# An antibody Fv against a Clostridium single-stranded DNA-binding protein

The binder covered an exposed strand of its target, the loop leading out of it, and parts of the neighbouring strands and a helix. This surface, on a single-stranded DNA-binding protein from an unclassified Clostridium, mixed aromatic and aliphatic side chains with basic ones.

Target sequence: MNEVFIIGKIITEVKFNFILKSKHISVSRFKIMTVYDKQEINITAYDEMADYVYVNIKQGNFVMINGYLKNDGVVLKDIEKKII

Starting Fv: VH: QVQLVESGGGVVQPGRSLRLSCAASGFTFSDFAMHWVRQAPGKGLEWVAVMGPKGTIKDYVDSVKGRFTISRDNSKNTLYLQMNRLRAEDTAVYYCARLFNGVDDDDDDDDDDNEDVWGQGTTVTVSS VL: DIQMTQSPSSLSASVGDRVTITCRASQGIGSYLGWYQQKPGKAPKRLIYAASNLDSGVPSRFSGSGSGTEFTLTISSVQPEDFVTYYCLQYYESKRTFGGGTKVEIK

Predicted starting complex, target first:
Amino acid sequence: MNEVFIIGKIITEVKFNFILKSKHISVSRFKIMTVYDKQEINITAYDEMADYVYVNIKQGNFVMINGYLKNDGVVLKDIEKKII
Amino acid sequence: QVQLVESGGGVVQPGRSLRLSCAASGFTFSDFAMHWVRQAPGKGLEWVAVMGPKGTIKDYVDSVKGRFTISRDNSKNTLYLQMNRLRAEDTAVYYCARLFNGVDDDDDDDDDDNEDVWGQGTTVTVSS
Amino acid sequence: DIQMTQSPSSLSASVGDRVTITCRASQGIGSYLGWYQQKPGKAPKRLIYAASNLDSGVPSRFSGSGSGTEFTLTISSVQPEDFVTYYCLQYYESKRTFGGGTKVEIK
């Protein structure tokens, strides 16, 4: 089982790129700060999730995310904006 | 033979519009993000806009937002740049380009298809 | 947006000189940097990708180094055909950014 759940604040701009010669076609990268223990965590999203995040998620948003650990960050599976 | 050919440049007065076209051949156009890059006379290169393979994601340099619209027709292997409310500072050679994409280091250490493809450029002159 | 600061804007060199050109990114871009050469009246030609990888057919006197925010293009022994303009390009994100350019002139 490799699954994480995080509530945090988006603290960087979402950076987006297209990918060539990969099983993925797009990537978004951003950083969150966790609410309770204030850890900074790198988040990577691919394909439809990358596109969604780039269009809809802004620095300063509070989010709940689900994903899995890879290297020193989290690969995003799901994200939900939270109004606090 | 991989090729990009721009057309549609010309001389226009400030406030007018032009539409640039870029015809692609020799590769699967619908697989690639496409870019416009410009170069004012005697100046450096400036990135202008990108459009994703499917035409859903696009972005612009701030100086042209709201005035320029990038689009593509994958059935015609053609990229477009609609330029409205042209200004003197938009005077440049406009290049269509397939630029090297970033590689995610998540998996596979494949060699990317790292070829850049550039057109010859089309000249846009905005003057009274 | 990521800003690329390229220096110097111009330099003079003699044939055989070592030439060094630098780019600084306003934020970390890993190794997602390319170096381009442009001859007058021509489209740019990429020399180096991923900060340090030489493109096919590019002479071995060209080399690139750096990661993160600091990057260097080096020409170990400048040849007559190298007196042209060079640009860096970040491709960390889809909104590309070129450096301001460096014109290499014959002394």

Numbering runs sequentially along each chain, and residues without a heavy-chain or light-chain label belong to the target. Every structure and every verdict on binding here came from computation, not from experiment. Each step was compared with the baseline, the best design up to that point.

## Heavy-chain CDR3 and the flanking strands

Carrying glutamate in place of heavy-chain Asp106, the binder was predicted to be unchanged in binding. The aspartate had no steady contact, whereas the longer glutamate reached Lys70 and formed a salt bridge. Heavy-chain Asp113 meanwhile lost its packing on Lys21. An exposed ion pair often gains little over solvation, which may be why the starting design remained the baseline.

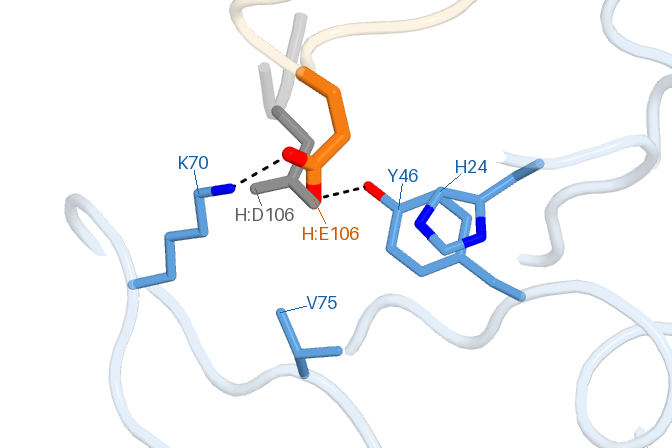
Glutamate in place of heavy-chain Asp106 near Tyr46 and Lys70, with the old side chain gray, the new one orange and target residues blue. Only one of the repeated predictions is pictured each time, with dashes for its possible hydrogen bonds; the text counts only contacts that most of the models share.

After phenylalanine went in place of heavy-chain Asp104, the predicted affinity was about the same. A hydrogen bond to Tyr46 gave way to packing against Ile19, Val27, Arg29 and Tyr46. The patch evidently had room for a ring, but the exchange seemed to be an even one, and it was not kept.

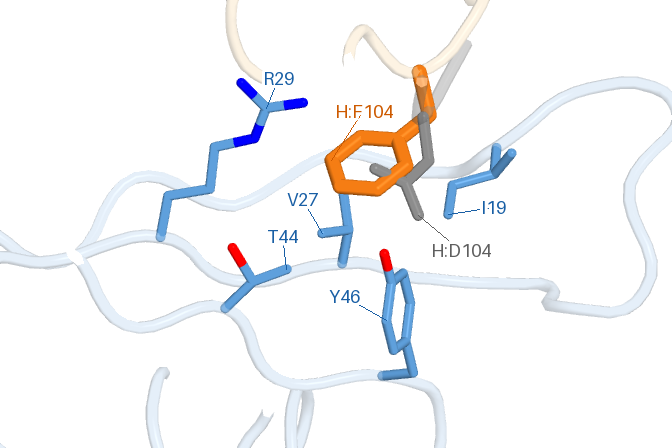
Phenylalanine in place of heavy-chain Asp104, with Ile19, Val27, Arg29 and Tyr46.

## Around Lys15 and Arg29

Judged against the baseline, the variant with aspartate in place of light-chain Tyr92 had a firmer predicted hold. The tyrosine had packed on Lys15 and made a backbone hydrogen bond to Asn17. The aspartate kept the packing and added a salt bridge to Lys15, while light-chain Gly28 gained a backbone hydrogen bond to the same lysine. An acid probably suited this basic corner better than a neutral ring, and the variant became the baseline.

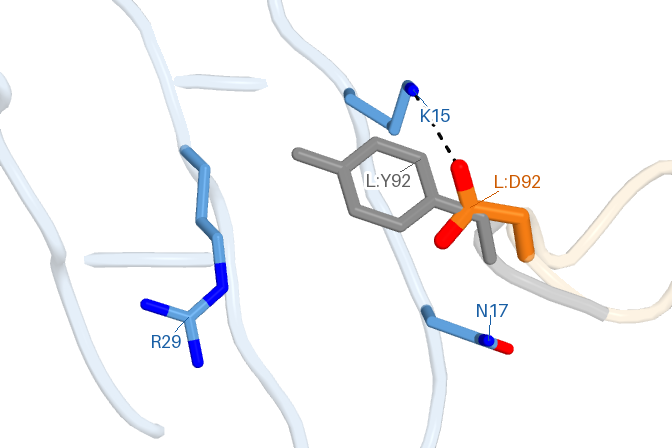
Aspartate in place of light-chain Tyr92, with Lys15, Asn17 and Arg29.

With glutamate in place of heavy-chain Asp104, modelled binding was essentially unchanged. In the new baseline the aspartate formed a salt bridge with Arg29. Glutamate preserved it and added packing on Ile19, and light-chain Ser94 gained a backbone hydrogen bond to Asn17. The charge pairing apparently worked at either length, and the aspartate stayed.

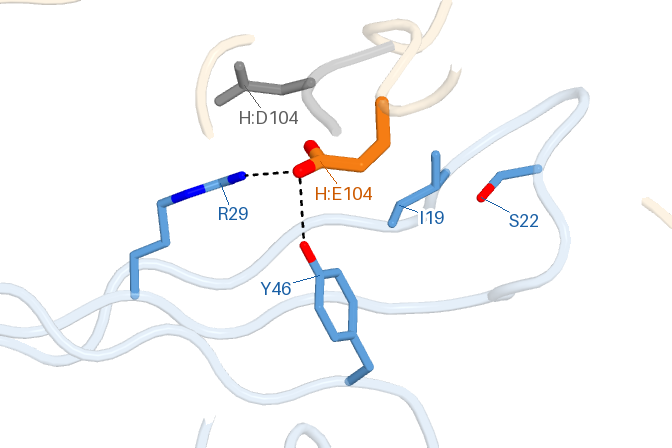
Glutamate in place of heavy-chain Asp104, with Ile19, Arg29 and Tyr46.

Once isoleucine stood in place of light-chain Glu93, the computed affinity was higher. The glutamate had paired with Lys15 in the starting design, but by now it only grazed Lys15, Phe16 and Asn17. Isoleucine packed on Lys15. With light-chain Asp92 supplying the countercharge, the lysine's hydrocarbon stem was probably better served by a nonpolar neighbour. This mutation was carried forward.

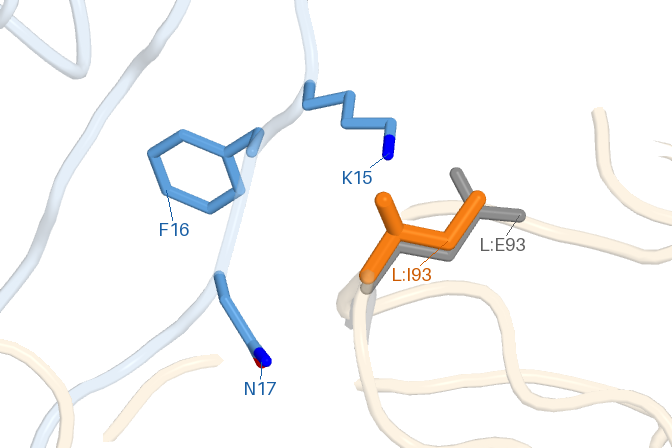
Isoleucine in place of light-chain Glu93, with Lys15, Phe16 and Asn17.

## The loops surrounding Asn17

The next step put aspartate in place of heavy-chain Gly102, isoleucine in place of heavy-chain Val103, glutamate in place of heavy-chain Asp104 and valine in place of light-chain Arg96. Against the baseline, the predicted hold was firmer, and all four were retained.

Heavy-chain Ile103 packed on Asn17, where the valine had only brushed Lys21. Heavy-chain Glu104 traded the Arg29 salt bridge for packing on Ile19 and Tyr46 and a hydrogen bond to Tyr46. Heavy-chain position 102 made no steady contact before or after, and light-chain Val96 gave up the arginine's hydrogen bond to Asn17. Heavy-chain Asn101 now hydrogen-bonded to Asn17, though it no longer packed on Phe18, and light-chain Ser94 packed on Asn17. This reorganization may explain the gain, but no single mutation could be credited, and the glutamate alone had been neutral earlier.

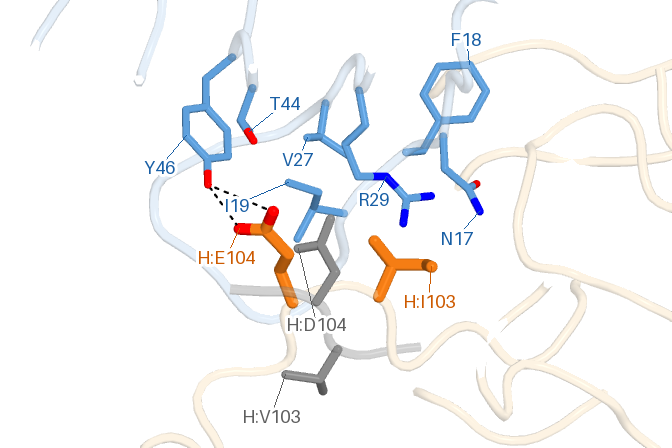
Glutamate in place of heavy-chain Asp104 and isoleucine in place of heavy-chain Val103, with Asn17, Ile19 and Tyr46.

Carrying alanine in place of heavy-chain Pro53, phenylalanine in place of heavy-chain Ile103, leucine in place of heavy-chain Asp105 and tyrosine in place of light-chain Ile93, the binder was predicted to be severely impaired. The alanine lost the proline's packing on Phe18, while the leucine lay against Lys21 as before. Each new ring kept the old contact and reached further, the phenylalanine to Val27 and Arg29, the tyrosine to Phe16 and Tyr54. However, heavy-chain Glu104 stopped packing on Tyr46, as did light-chain Ser94 on Asn17. The added bulk may have disturbed the fit, although the cause was not isolated.

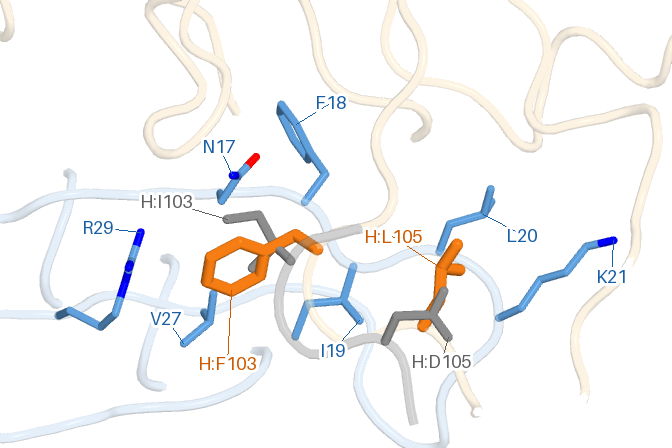
Phenylalanine in place of heavy-chain Ile103 and leucine in place of heavy-chain Asp105, with Asn17, Lys21, Val27 and Arg29.

## The Phe16, Phe18 and Tyr54 patch

After a step with leucine in place of heavy-chain Ile57, alanine in place of heavy-chain Ile103, arginine in place of heavy-chain Asn114 and glutamate in place of light-chain Asp92, the expected affinity was much lower. The leucine still packed on Phe16, Phe18, Asp51 and Tyr54, and the alanine on Asn17. The arginine found no steady partner, where the asparagine had been marginal anyway. By this stage light-chain Asp92 formed salt bridges with Lys15 and Arg29, and glutamate kept only the former. Losing Arg29 was a plausible contributor, though the mutations could not be separated.

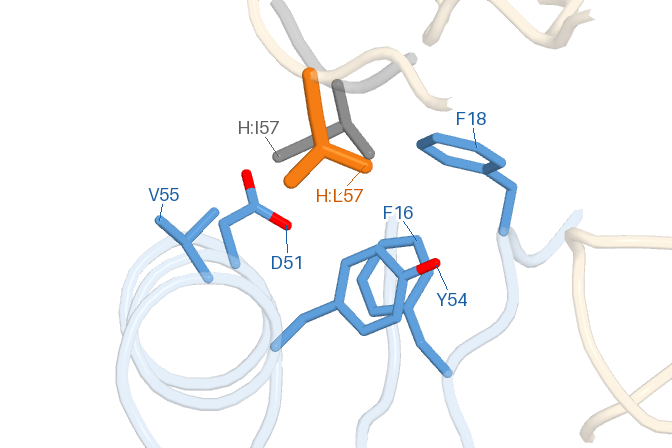
Leucine in place of heavy-chain Ile57, with Phe16, Phe18, Asp51 and Tyr54.

Relative to the baseline, leucine in place of light-chain Ser94 gave a far looser modelled hold. The main-chain hydrogen bond with Phe16 survived, as did packing on Phe16 and Phe18, but contact with Asn17 was exchanged for Tyr54. Heavy-chain Asn101 also lost its hydrogen bond to Asn17, and heavy-chain Lys54 left Ile25. Despite the aromatic surroundings, this site seemed to need a small residue lying close to the strand.

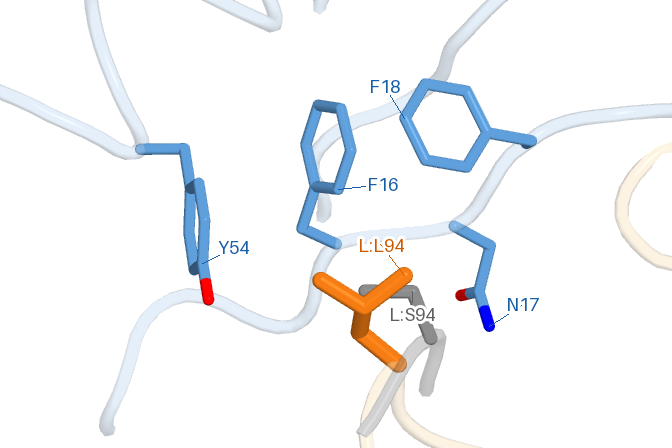
Leucine in place of light-chain Ser94, with Phe16, Asn17, Phe18 and Tyr54.

Bearing alanine in place of heavy-chain Ile57, threonine in place of heavy-chain Asp111, phenylalanine in place of heavy-chain Asn114 and proline in place of light-chain Ser94, the binder was predicted to bind far more weakly. It could not be placed reliably on the target, so the new contacts were unknown. Of the old residues, the isoleucine had covered the aromatic patch, the aspartate had touched Lys21, the asparagine had contributed little and the serine had bonded to the Phe16 main chain. Alanine offers much less packing surface and proline lacks an amide hydrogen, making these two reasonable but unproven suspects.

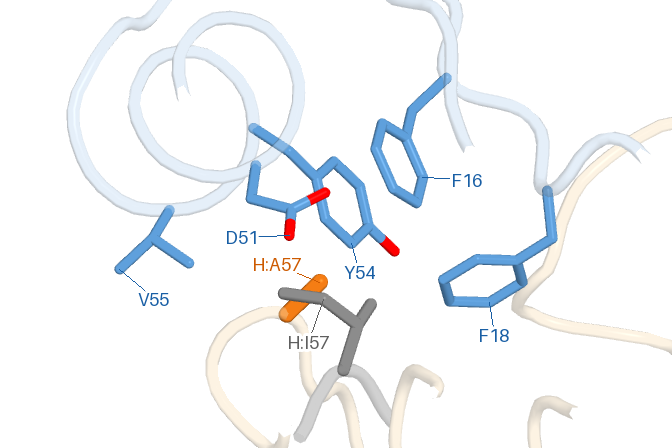
Alanine in place of heavy-chain Ile57, with Phe16, Phe18, Asp51 and Tyr54.

## Heavy-chain CDR3 along Asn17 to Ser22

With methionine in place of heavy-chain Asn101, the predicted affinity fell sharply. The asparagine had hydrogen-bonded to Asn17 and to the backbone of Phe18, whereas methionine merely skimmed Phe18 and Leu20. Heavy-chain Phe100 gained packing on Leu20, but heavy-chain Glu104 lost Ile19. A thioether probably could not replace the amide that had fastened this loop to the strand.

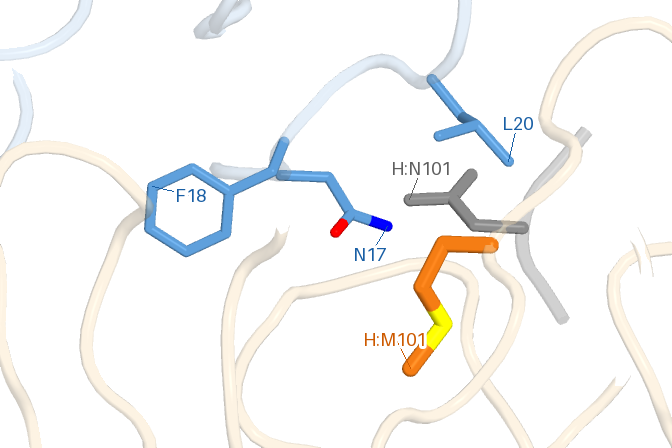
Methionine in place of heavy-chain Asn101, with Asn17, Phe18 and Leu20.

Judged against the baseline, the variant with tryptophan in place of heavy-chain Asp106 had a predicted hold neither firmer nor looser. A main-chain hydrogen bond with Lys21 disappeared, and the tryptophan made only glancing contact with Ser22. Since glutamate had also been neutral here, the position appeared to be peripheral. The aspartate stayed.

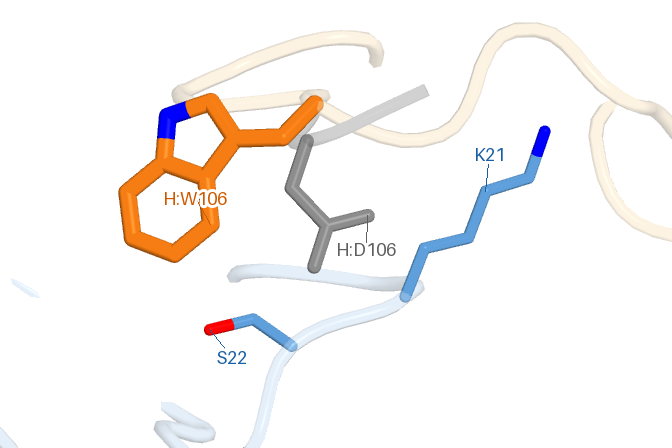
Tryptophan in place of heavy-chain Asp106, with Lys21 and Ser22.

## Both CDR3 loops on the Lys15 to Phe18 strand

Carrying valine in place of light-chain Ile93, the binder was about unchanged in computed binding. Valine packed on Lys15 just as isoleucine had, suggesting that a branched nonpolar side chain was enough and the extra carbon mattered little. The baseline kept its isoleucine.

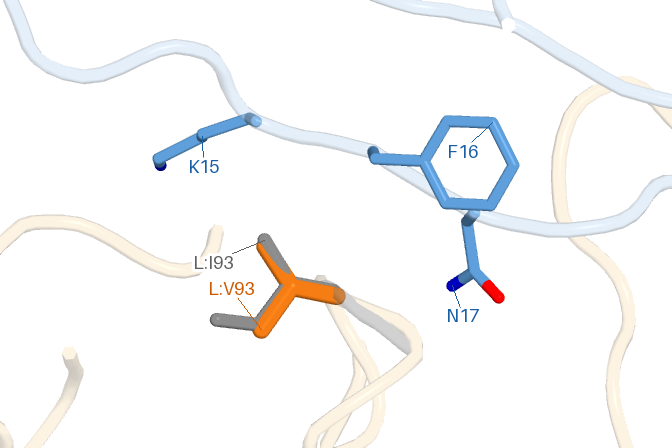
Valine in place of light-chain Ile93, with Lys15, Phe16 and Asn17.

After glutamate went in place of heavy-chain Asp59, phenylalanine in place of heavy-chain Asn101, asparagine in place of heavy-chain Asp112 and asparagine in place of light-chain Asp92, the predicted affinity was far lower. The glutamate kept the hydrogen bond to Tyr54 and added packing, while heavy-chain position 112 stayed out of contact. The phenylalanine lost the bonds to Asn17 and Phe18, making a main-chain bond with Leu20 instead. Light-chain Asn92 still hydrogen-bonded to Arg29 but had no salt bridges, and light-chain Gly28 let go of Lys15. Either loss of polar anchoring could have been costly, and the step did not distinguish them.

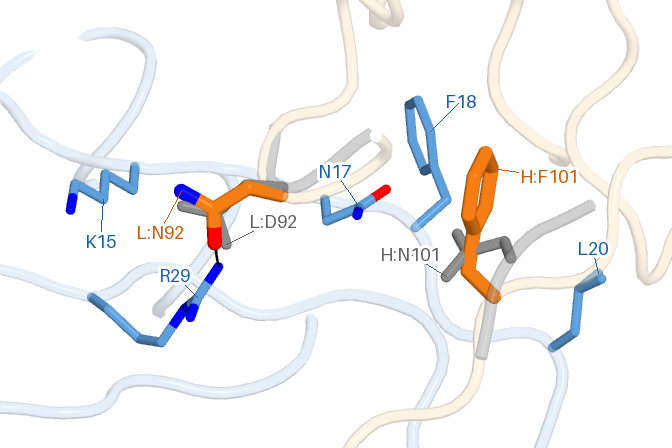
Asparagine in place of light-chain Asp92 and phenylalanine in place of heavy-chain Asn101, with Lys15, Asn17, Phe18, Leu20 and Arg29.

Compared with the baseline, isoleucine in place of light-chain Tyr91 left a much looser predicted hold. The tyrosine's backbone hydrogen bond to Asn17 dwindled to a faint contact, and heavy-chain Glu104 came away from Ile19 and Tyr46. Because the lost bond was made by the backbone, the ring's role was probably indirect, perhaps supporting the two CDR3 loops.

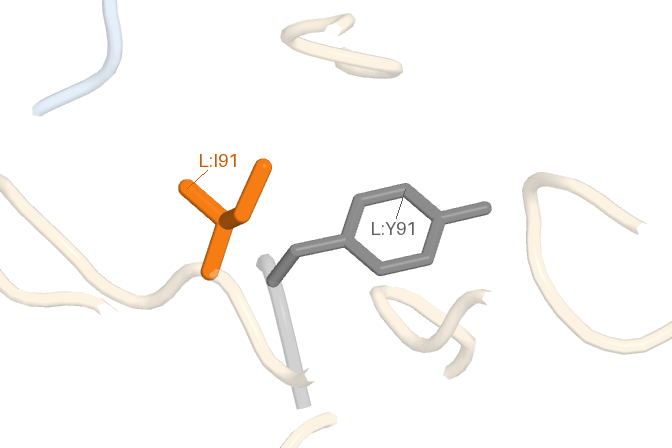
Isoleucine in place of light-chain Tyr91, with no target residue near enough to be drawn.

With valine in place of heavy-chain Asn101, the binder was predicted to be impaired, though less severely than with methionine. Valine made only slight contact with Asn17, Phe18 and Leu20, the asparagine's hydrogen bonds were gone, and heavy-chain Glu104 lost Ile19 and Tyr46. This again pointed to a need for the polar amide. The contacts did not explain why valine cost less.

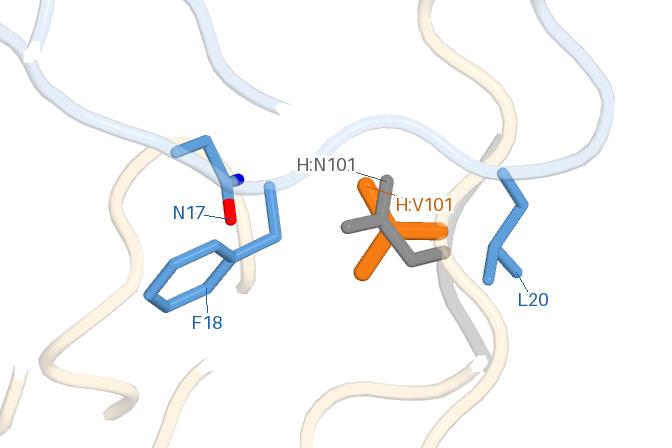
Valine in place of heavy-chain Asn101, with Asn17, Phe18 and Leu20.

After asparagine went in place of light-chain Ile93, the modelled affinity was much lower. Packing on Lys15 gave way to fleeting contact with Lys15, Phe16 and Asn17. Light-chain Gly28 lost its bond to Lys15, and heavy-chain Asn101 and light-chain Ser94 lost their respective hydrogen bond and packing with Asn17. Since similarly sized valine was tolerated, polarity or shape seemed the likelier problem.

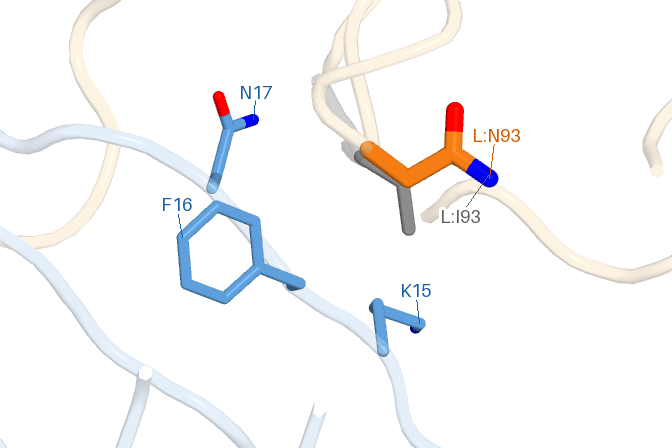
Asparagine in place of light-chain Ile93, with Lys15, Phe16 and Asn17.

## What the target wants from a binder

The best design was the baseline reached at the sixth step, with heavy-chain Asp102, Ile103 and Glu104 and light-chain Asp92, Ile93 and Val96. It was predicted to bind far better than the starting Fv, through a confidently modelled interface.

Final Fv: VH: QVQLVESGGGVVQPGRSLRLSCAASGFTFSDFAMHWVRQAPGKGLEWVAVMGPKGTIKDYVDSVKGRFTISRDNSKNTLYLQMNRLRAEDTAVYYCARLFNDIEDDDDDDDDDNEDVWGQGTTVTVSS VL: DIQMTQSPSSLSASVGDRVTITCRASQGIGSYLGWYQQKPGKAPKRLIYAASNLDSGVPSRFSGSGSGTEFTLTISSVQPEDFVTYYCLQYDISKVTFGGGTKVEIK

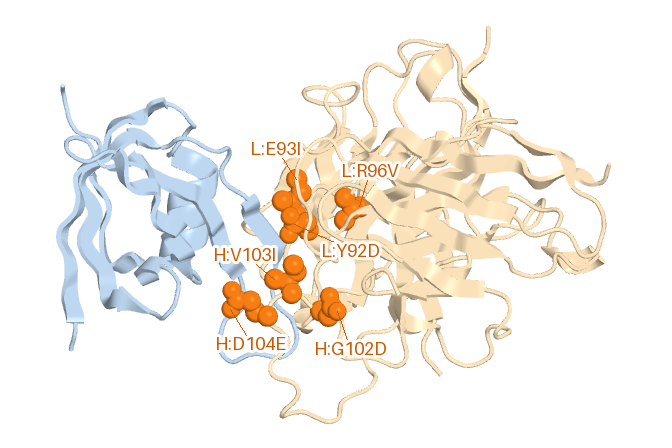
The final complex, with the target pale blue, the binder pale orange and side chains that differ from the start as orange spheres.

The predictions favored a close, largely polar fit along the strand from Lys15 to Phe18. That meant asparagine at heavy-chain 101 bonding to Asn17 and the Phe18 backbone, a small serine at light-chain 94, and tyrosine at light-chain 91. They also favored aspartate at light-chain 92 to engage Lys15 and Arg29, beside isoleucine or valine at light-chain 93 to pack on the lysine. Heavy-chain Ile57 covered Phe16, Phe18 and Tyr54 in every baseline, though it was never varied alone.

Heavy-chain positions 104 and 106 accepted acids or aromatics with little predicted effect. The changes to avoid were nonpolar residues at heavy-chain 101, a bulky leucine at light-chain 94, asparagine at light-chain 93 and loss of the ring at light-chain 91. Reaching more of the target did not in itself raise predicted affinity, and what seemed to count was keeping the contacts around Lys15 and Asn17 intact.